Biochemist: The target is the large ribosomal subunit protein eL18 from Candidatus Altarchaeota, and the binder is a nanobody. Numbering runs straight along each chain as shown.

Target sequence: MRTHYAEDVNRLQLIEELKKTAKEKNAAVWGKIADELSRTRKKRRCVNVWKINKFTQKGDVVLIPGKVLGDGILDHKVEVAAFKFTENAKEKIKDYGGEIISIPELLKKNPEGSNIKIIS

Starting nanobody: QVQLQESGGGLVQPGGSLRLSCAASGDTSGLFVYGWYRQSPGKQRELVATITTSGFKYHVYSVKGRFTISRENAKNAWYLQMNSLKPEDTGVYYCHADRGFEPFSWGQGTQVTVSS

Predicted structure:
């Protein structure tokens, strides 16, 4: 019997919310994020802060459909939404005045999904 | 910071019903998933049911059809209606709330005992 941790339940519930919003707002981006979060454990996305640094500019809102890891340098302010963060990643994002938010909160703030960079 | 408080536990005979309540206070902004877990003696805490702010419900197989989670939209309160209770439902029930990433928030627990 599989144990049900809060993280597994949160992933399933988030996938359903993303699919609903994608349909209601005709916003394909949320459908794509739902698909990425549905990947099997071994294929789930992990992105290090160096990649966020490379592909964003100061003030960007970036969405990672998975986990953010702390390797490398992040040297400018970004708002980062992801399913999970390591503690090192959280620290590096905040060091330059950036913020971390959950995917549910981003979905609530911007249901149309406009002006969001997706990095995977 | 959010504070969670359970109520509604007690002693009940097999086949009986109980309704658990959870009230949230403090900073409840951003809460997305609301849930109930339980812990039987000598076992790990296990999921029972969850509900989202949009009303999507999930119940584990062992309670499906007998337990129903619900949430009041205008309040930071959610409920677990437990019908057709069995001795194996005995345990401490914890409410749970979370913003989609850690840290998770837990209540202190309420005892449910099902025995003849």
């Amino acid at each position: 019997m599989r144990t049900h941790y809060a993280e597994d339940v949160n992933r399933l519930q988030l996938i359903e919310e993303l699919k609903k919003t994608a349909k209601e707002k005709n916003a394909a981006v949320w459908g794509k994020i739902a698909d990425e979060l549905s990947r099997t454990r071994k294929k789930r996305r992990c992105v290090n802060v160096w990649k966020i640094n490379k592909f964003t500019q100061k003030g960007d809102v970036v969405l990672i459909p998975g986990k953010v890891l702390g390797d490398g340098i992040l040297d400018h302010k970004v708002e980062v939404a992801a399913f999970k963060f390591t503690e090192n990643a959280k620290e590096k994002i905040k060091d330059y005045g950036g913020e971390i938010i959950s995917i549910p909160e981003l979905l609530k703030k911007n249901p149309e999904g406009s002006n969001i960079k997706i990095i995977s | 910071q959010v504070q969670l408080q359970e109520s509604g536990g007690g002693l009940v005979q097999p086949g009986g019903s109980l309704r658990l309540s959870c009230a949230a206070s403090g900073d409840t902004s951003g809460l997305f998933v609301y849930g109930w877990y339980r812990q039987s003696p000598g076992k790990q805490r296990e999921l029972v049911a969850t509900i989202t702010t949009s009303g999507f419900k999930y119940h584990v197989y062992s309670v499906k059809g007998r337990f129903t989670i619900s949430r009041e939209n205008a309040k930071n309160a959610w409920y677990l209606q437990m019908n057709s209770l069995k001795p194996e439902d005995t345990g401490v029930y914890y409410c749970h709330a979370d913003r989609g990433f850690e840290p998770f928030s837990w209540g202190q627990g309420t005892q449910v005992t099902v025995s003849s």

Everything we discuss, structures and outcomes alike, is computed by a structure prediction model, and no experiment has tested it. The first mutation is S54V, in CDR2. What does swapping that small hydroxyl for a greasy side chain do?

Structural biologist: The S54V design is expected to be a weaker binder than the start. Neither version is placed on the target with any confidence, so there are no contacts to explain the loss. One plain possibility is that V54 gives up serine's ability to hydrogen-bond. The starting sequence remains the working design.

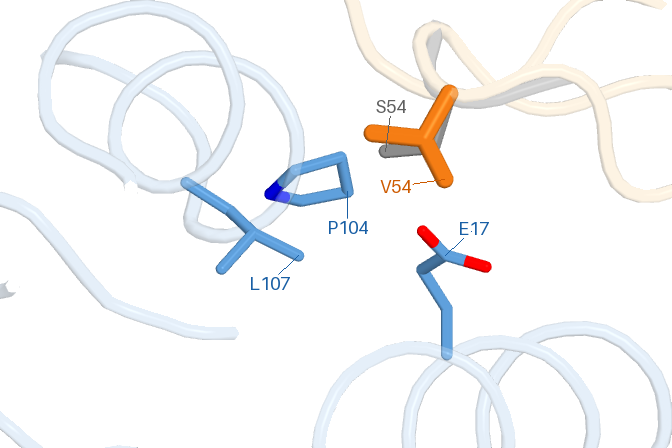
Close-up of S54V, with the old binder laid onto the new pose: old side chain gray, new one orange, and target residues E17, P104 and L107 blue. These views use one predicted model apiece and draw its polar contacts as dashes; some don't hold up in repeat predictions, and the text doesn't count them.

Biochemist: So S54 stays. Next come four mutations together: T50M, F56H and Y58K in CDR2, and F101Y in CDR3. How does that design fare?

Structural biologist: Predicted binding is reduced. Again, neither the old nor the new side chains have a dependable position against the target, so the contacts can't say why. The set trades two aromatic rings for more polar side chains and adds a hydroxyl to a third, but the loss belongs to all four mutations together. None is kept.

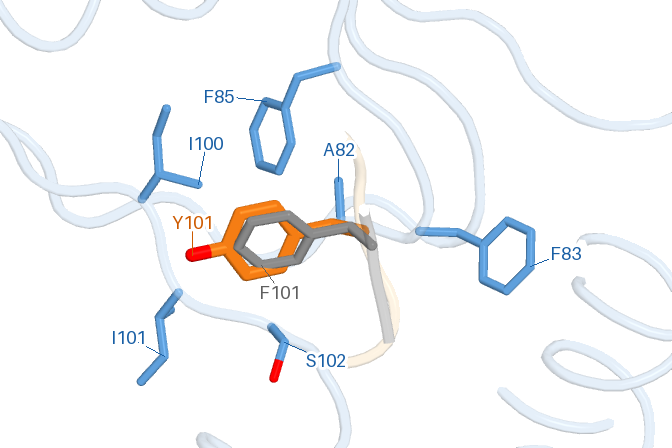
Close-up of F101Y: old side chain gray, new one orange, and target residues A82, F83, F85, I100, I101 and S102 blue.

Biochemist: Now a single mutation in CDR3, D98N, which removes a negative charge but hardly changes the size. Does it matter?

Structural biologist: It does: predicted affinity is higher. D98 had no reliable placement, whereas N98 hydrogen-bonds to the target's N10, on a helix. The likely reason is that a neutral amide pairs well with another amide, without bringing a charge to that spot. D98N is carried forward.

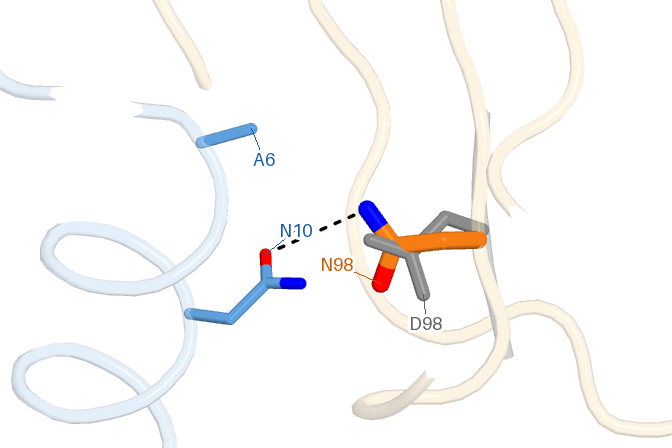
Close-up of D98N: old side chain gray, new one orange, and target residues A6 and N10 blue.

Biochemist: With N98 in place, four more: F32M and V33P in CDR1, I51V in CDR2 and E102Q in CDR3. What is the result?

Structural biologist: A large predicted loss. In the working design, F32 lies against the target's L14, E17 and P104, and V33 against N10. I51 only grazes Q13, and E102 only grazes K90. With all four changed, the model no longer settles on a binding pose. Losing the aromatic ring at 32 may contribute, since it covered the most target surface of the four, but the mutations were not separated. The working design keeps its old residues.

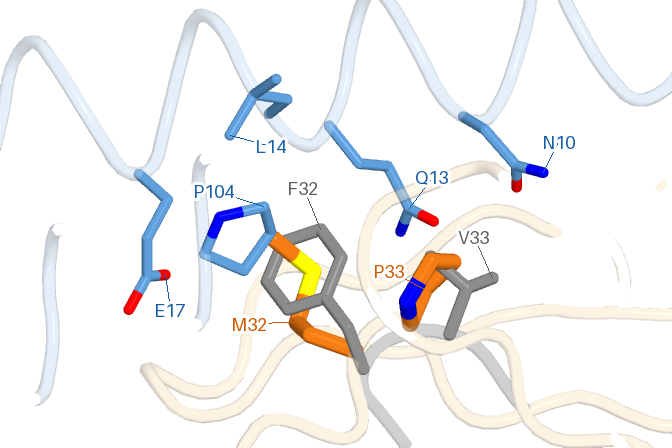
Close-up of F32M and V33P: old side chains gray, new ones orange, and target residues N10, Q13, L14, E17 and P104 blue.

Biochemist: Another group of four: F32Y in CDR1, F56G in CDR2, and R99S and G100N in CDR3. F32Y at least keeps the ring. Does the design hold up?

Structural biologist: No, it is expected to be a much weaker binder, and confident placement is lost again. Before the change, F56 covers the target's E16, E17 and K20 while its backbone hydrogen-bonds to Q13. The backbone of R99 hydrogen-bonds to S102, and G100 lies close to N10, F83 and P104. F56G removes a whole side chain from that surface, which probably hurts, though the blame can't be divided among the four. D98N remains the only change carried.

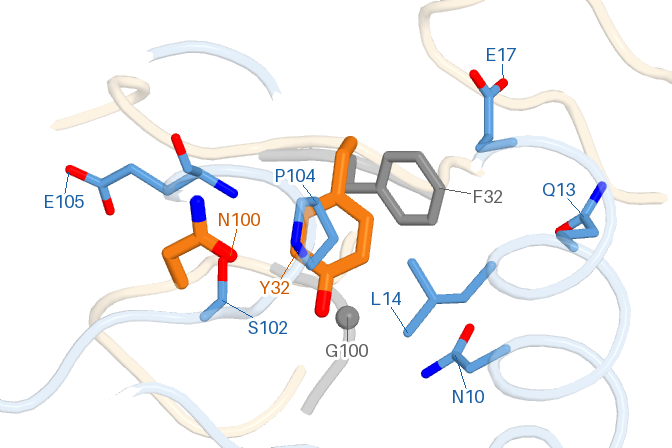
Close-up of F32Y and G100N, with the variant laid onto the earlier design's pose: old side chains gray, new ones orange, and target residues N10, Q13, L14, E17, S102, P104 and E105 blue.

Biochemist: What about G30I and V33L in CDR1, T53F in CDR2 and F101L in CDR3, all at once? That is a distinctly greasy set.

Structural biologist: The predicted gain is large. I30 and F53, at positions that had no steady contact, now rest against the target's E105 and K108. L33 keeps N10 and adds Q13. L101 leaves S102 for N10, L14 and F83. The nanobody also moves on the target, which costs the N98 hydrogen bond to N10 and T50's contact with V9, but brings backbone hydrogen bonds from S29 to K108 and from S54 to E17. More nonpolar surface buried is a reasonable explanation for the set as a whole. All four mutations join D98N in the working design.

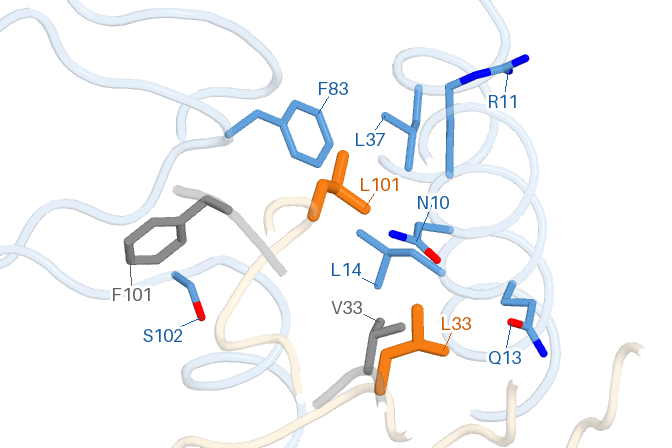
Close-up of F101L and V33L: old side chains gray, new ones orange, and target residues N10, R11, Q13, L14, L37, F83 and S102 blue.

Biochemist: On that new background, Y58H in CDR2. Can a smaller, more polar ring replace the tyrosine?

Structural biologist: Predicted binding is unchanged. Y58 hydrogen-bonds to the target's Y5 and lies against both Y5 and V9. H58 keeps the hydrogen bond and the V9 contact, giving up only the packing with Y5. Both rings can hydrogen-bond, which may be why the swap is tolerated. With nothing gained, Y58 stays.

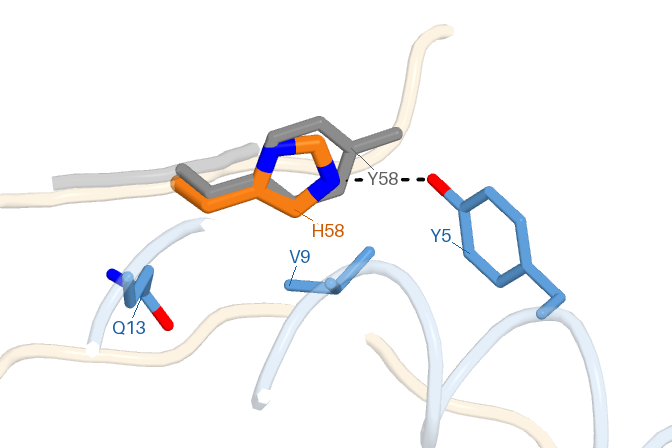
Close-up of Y58H: old side chain gray, new one orange, and target residues Y5, V9 and Q13 blue.

Biochemist: Then P103E, in CDR3, which puts a negative charge where there was a rigid nonpolar residue. What follows?

Structural biologist: This design is expected to be a stronger binder. P103 had no steady contact with the target, while E103 forms a salt bridge with the target's K90. Opposite charges attract, so the gain makes sense. P103E is carried forward.

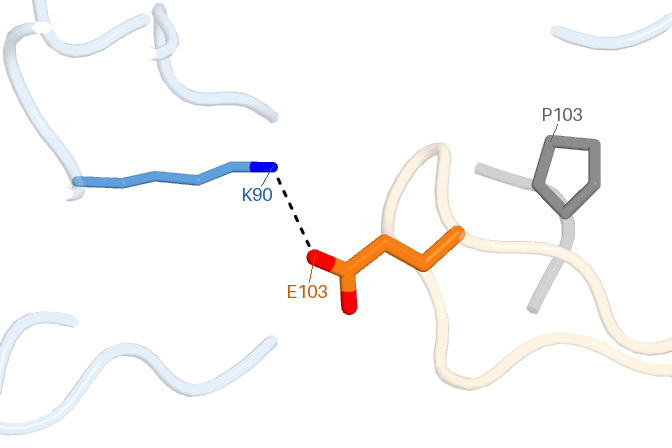
Close-up of P103E, with the old binder laid onto the new pose: old side chain gray, new one orange, and target residue K90 blue.

Biochemist: Back to CDR2 for T52A, which trims away a hydroxyl and a methyl. Is that small loss noticeable?

Structural biologist: Very: predicted affinity is much lower. T52 touches the target's Q13 and E17 and hydrogen-bonds to E17. A52 keeps only the contact with E17, as alanine's side chain cannot hydrogen-bond. The neighbors suffer too: the backbone hydrogen bonds from S54 to E17 and from F56 to Q13 disappear, and F56's side chain moves from E17 to Q13. T52 is retained.

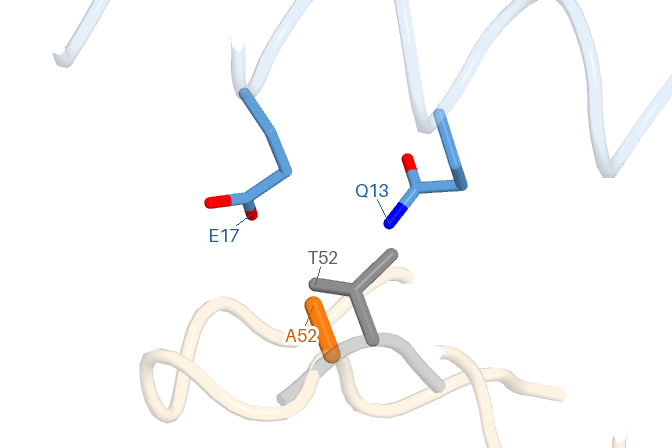
Close-up of T52A: old side chain gray, new one orange, and target residues Q13 and E17 blue.

Biochemist: If smaller is one direction, T52F is the other. It comes with L101Y in CDR3. How do they do together?

Structural biologist: Predicted binding is greatly reduced, and the model has no trusted pose for the pair. At this stage T52 still holds Q13 and E17, while L101 sits against the target's F85 and S102. F52 is bulky and cannot replace threonine's hydrogen bond to E17, a likely handicap, but L101Y may be equally responsible. Neither is kept.

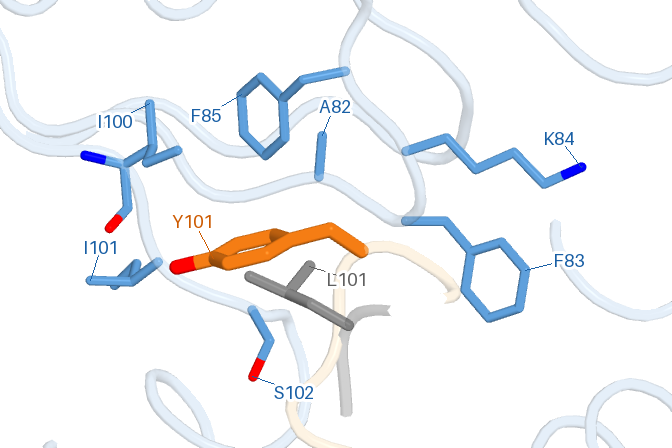
Close-up of L101Y: old side chain gray, new one orange, and target residues A82, F83, K84, F85, I100, I101 and S102 blue.

Biochemist: A different pair: I30V in CDR1, a slight trim, and L101P in CDR3. Does proline suit position 101?

Structural biologist: The pair brings a predicted gain. V30 still rests against the target's E105. P101 exchanges F85 and S102 for a wider set of neighbors: E7, N10, F83 and K84. F32 also reaches N10. Two backbone hydrogen bonds are lost, S54 to E17 and R99 to S102, so the gain comes despite some cost. A compact nonpolar residue seems to fit beside F83, though the two mutations were not tested apart. Both are carried forward.

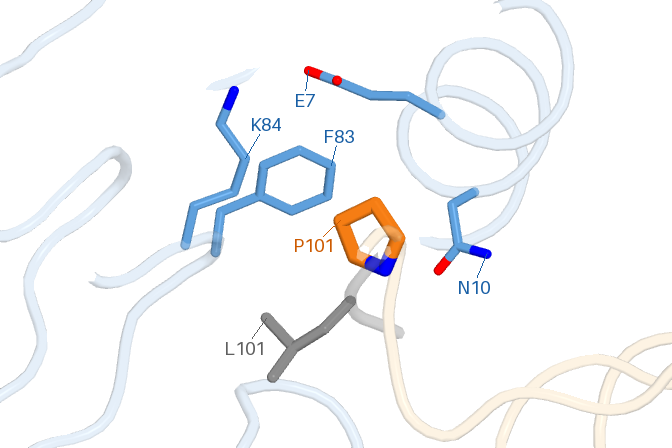
Close-up of L101P, with the old binder laid onto the new pose: old side chain gray, new one orange, and target residues E7, N10, F83 and K84 blue.

Biochemist: The working design now has V30, L33, F53, N98, P101 and E103. What if N98D restores the original aspartate?

Structural biologist: It is expected to be a far weaker binder. N98 had its hydrogen bond to the target's N10 back, and D98 merely comes near that residue. The nanobody moves, and F32 loses N10, Q13 and E17. With only one mutation here, the loss can be assigned to it: the negative charge appears unwelcome beside N10. N98 stays.

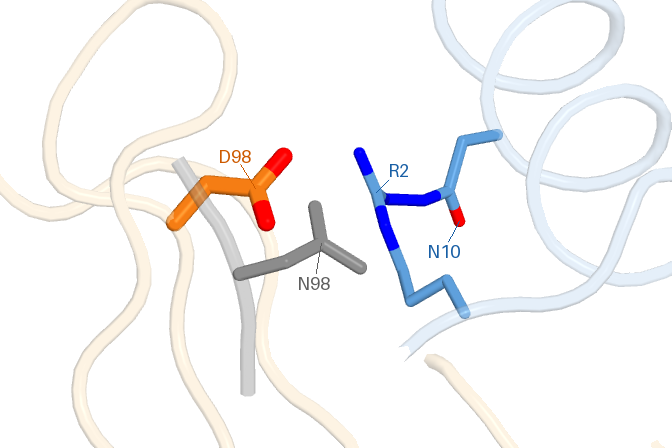
Close-up of N98D: old side chain gray, new one orange, and target residues R2 and N10 blue.

Biochemist: L33I in CDR1 only changes where the side chain branches. Surely that is mild?

Structural biologist: The predicted loss is large. L33 touches the target's V9, N10 and Q13, but I33 touches N10 alone. F32 also leaves N10 and Q13, and T50 leaves V9. New contacts don't make up for this: backbone hydrogen bonds from L31 to K108 and from S54 to E17, and Y37 against A6. The two side chains are equally greasy, so shape is the likely issue. L33 is kept.

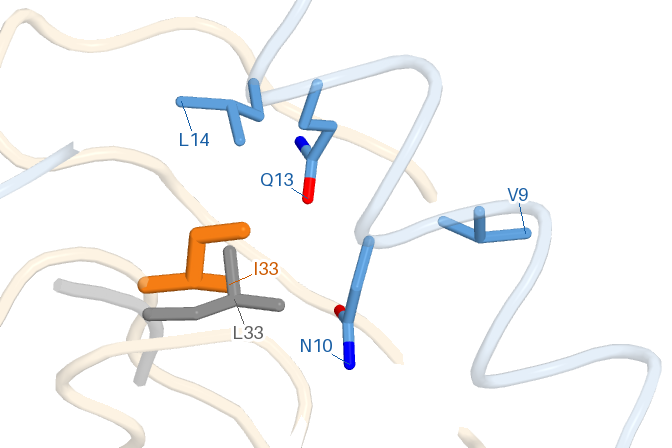
Close-up of L33I: old side chain gray, new one orange, and target residues V9, N10, Q13 and L14 blue.

Biochemist: And L33V, combined with F56L in CDR2?

Structural biologist: That design too has much lower predicted affinity. V33 contacts Q13 and L14 but not V9 or N10. L56 keeps the backbone hydrogen bond to Q13 and the contacts with E16 and K20, losing E17. The binder shifts, V30 trades E105 for S102, and F32 leaves N10 and Q13. Y37 gains A6 and a hydrogen bond to N10, without rescuing the design. Both new side chains are smaller and probably cover less, but their shares can't be separated. L33 and F56 remain.

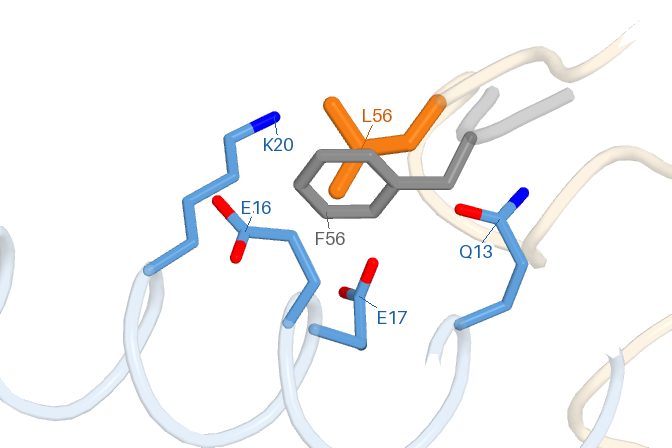
Close-up of F56L: old side chain gray, new one orange, and target residues Q13, E16, E17 and K20 blue.

Biochemist: Four at once again: F53S, S54H and K57Y in CDR2, with P101N in CDR3. What happens?

Structural biologist: Predicted binding drops sharply, with no credible pose left. F53 had covered the target's E17, P104 and K108, S54 had hydrogen-bonded to E17, and P101 had its four neighbors; K57 only skimmed Q13. Replacing two nonpolar contact residues with polar ones is a plausible cause, but the group hides which mutation matters most. All four are dropped.

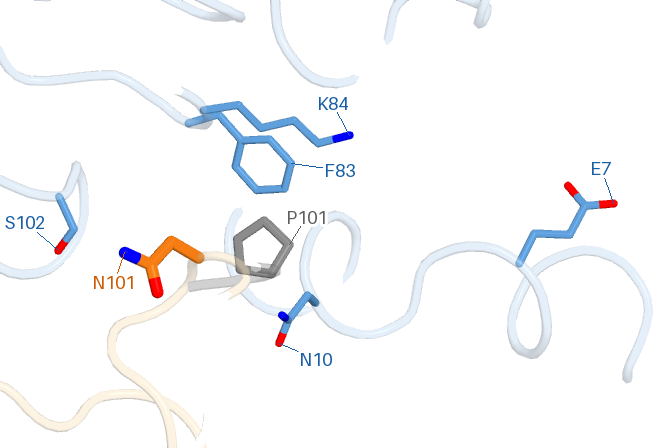
Close-up of P101N: old side chain gray, new one orange, and target residues E7, N10, F83, K84 and S102 blue.

Biochemist: L31R in CDR1 adds a positive charge near the edge. Is there anything for it to hold?

Structural biologist: Apparently not, and the design is expected to be a much weaker binder. L31 lightly touched the target's K108; R31 has no steady contact, perhaps because two positive charges repel. The backbone hydrogen bond from S29 to K108 goes, as do V30's contact with E105 and F53's with P104. E102 gains a salt bridge with K90 and a hydrogen bond to the backbone of F85, and R99's backbone regains S102, yet the prediction still falls. L31 stays.

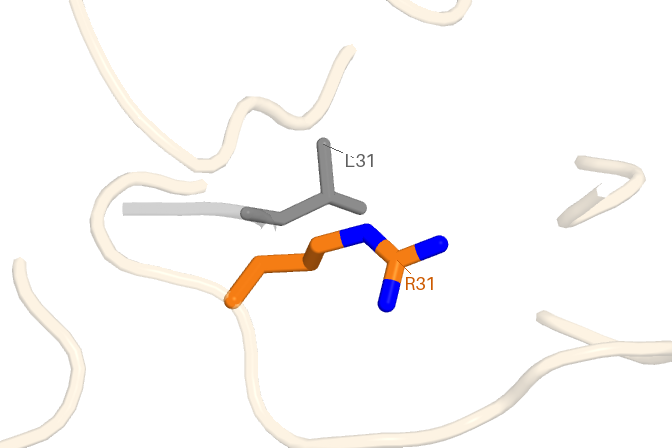
Close-up of L31R: old side chain gray and new one orange, with no target residue close enough to be drawn.

Biochemist: Finally for CDR1 and CDR3 together, V30I with N98D. Could isoleucine at 30 make aspartate acceptable?

Structural biologist: It doesn't: there is a large predicted loss. The nanobody adopts a different pose, in which I30 only brushes the target's S102 instead of resting on E105. D98 finds a salt bridge with R11, so it is not short of a partner, but the rest of the original interface is not preserved. N98D was already harmful alone; what V30I adds is unclear. The working design is unchanged.

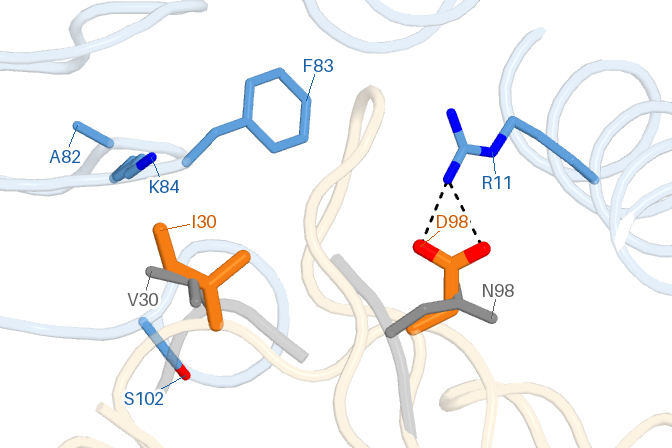
Close-up of V30I and N98D, with the old binder laid onto the new pose: old side chains gray, new ones orange, and target residues R11, A82, F83, K84 and S102 blue.

Biochemist: Which design is best overall, then?

Structural biologist: The one that gained I30V and L101P. Relative to the start it carries G30V, V33L, T53F, D98N, F101P and P103E. It is expected to be a far stronger binder than the start, and its predicted pose is a confident one.

Final sequence: QVQLQESGGGLVQPGGSLRLSCAASGDTSVLFLYGWYRQSPGKQRELVATITFSGFKYHVYSVKGRFTISRENAKNAWYLQMNSLKPEDTGVYYCHANRGPEEFSWGQGTQVTVSS

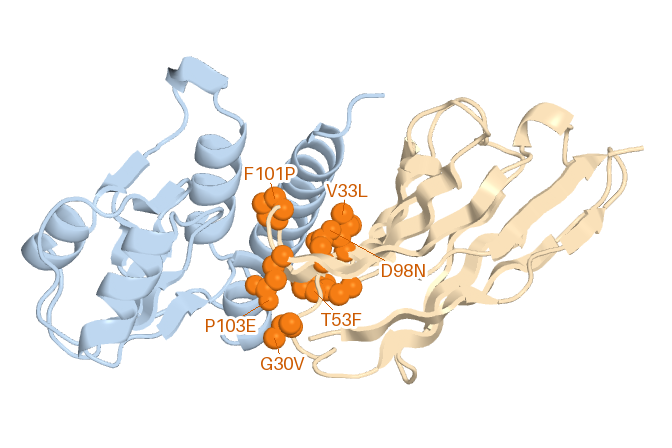
The whole final complex, with the target pale blue, the binder pale orange, and the side chains that differ from the start shown as orange spheres.

Biochemist: What does this target want from a binder?

Structural biologist: The predictions favor a nonpolar core laid across the target's helix from Y5 to K20, edged with a few exact polar contacts.

In CDR1, they favor leucine at 33, against V9, N10 and Q13; isoleucine alone is much worse, and valine fails alongside F56L. F32 spans N10 to E17 and P104, and the designs replacing it with methionine or tyrosine fail, though always in groups. A small branched residue at 30 suits E105. Avoid arginine at 31, near K108.

In CDR2, keep T52 for its hydrogen bond to E17: alanine is much worse, and phenylalanine fails in a pair. Large aromatics at 53 and 56 cover E17, K20, P104 and K108, with the evidence again coming from groups. Position 58 accepts tyrosine or histidine.

In CDR3, asparagine at 98 is the clearest polar requirement, and aspartate there is best avoided. Proline at 101 suits the surface around F83, while tyrosine and asparagine appear only in failed groups. Glutamate at 103 helps when introduced, although its K90 salt bridge is absent from the final predicted interface, so that reason is less secure than the gain itself.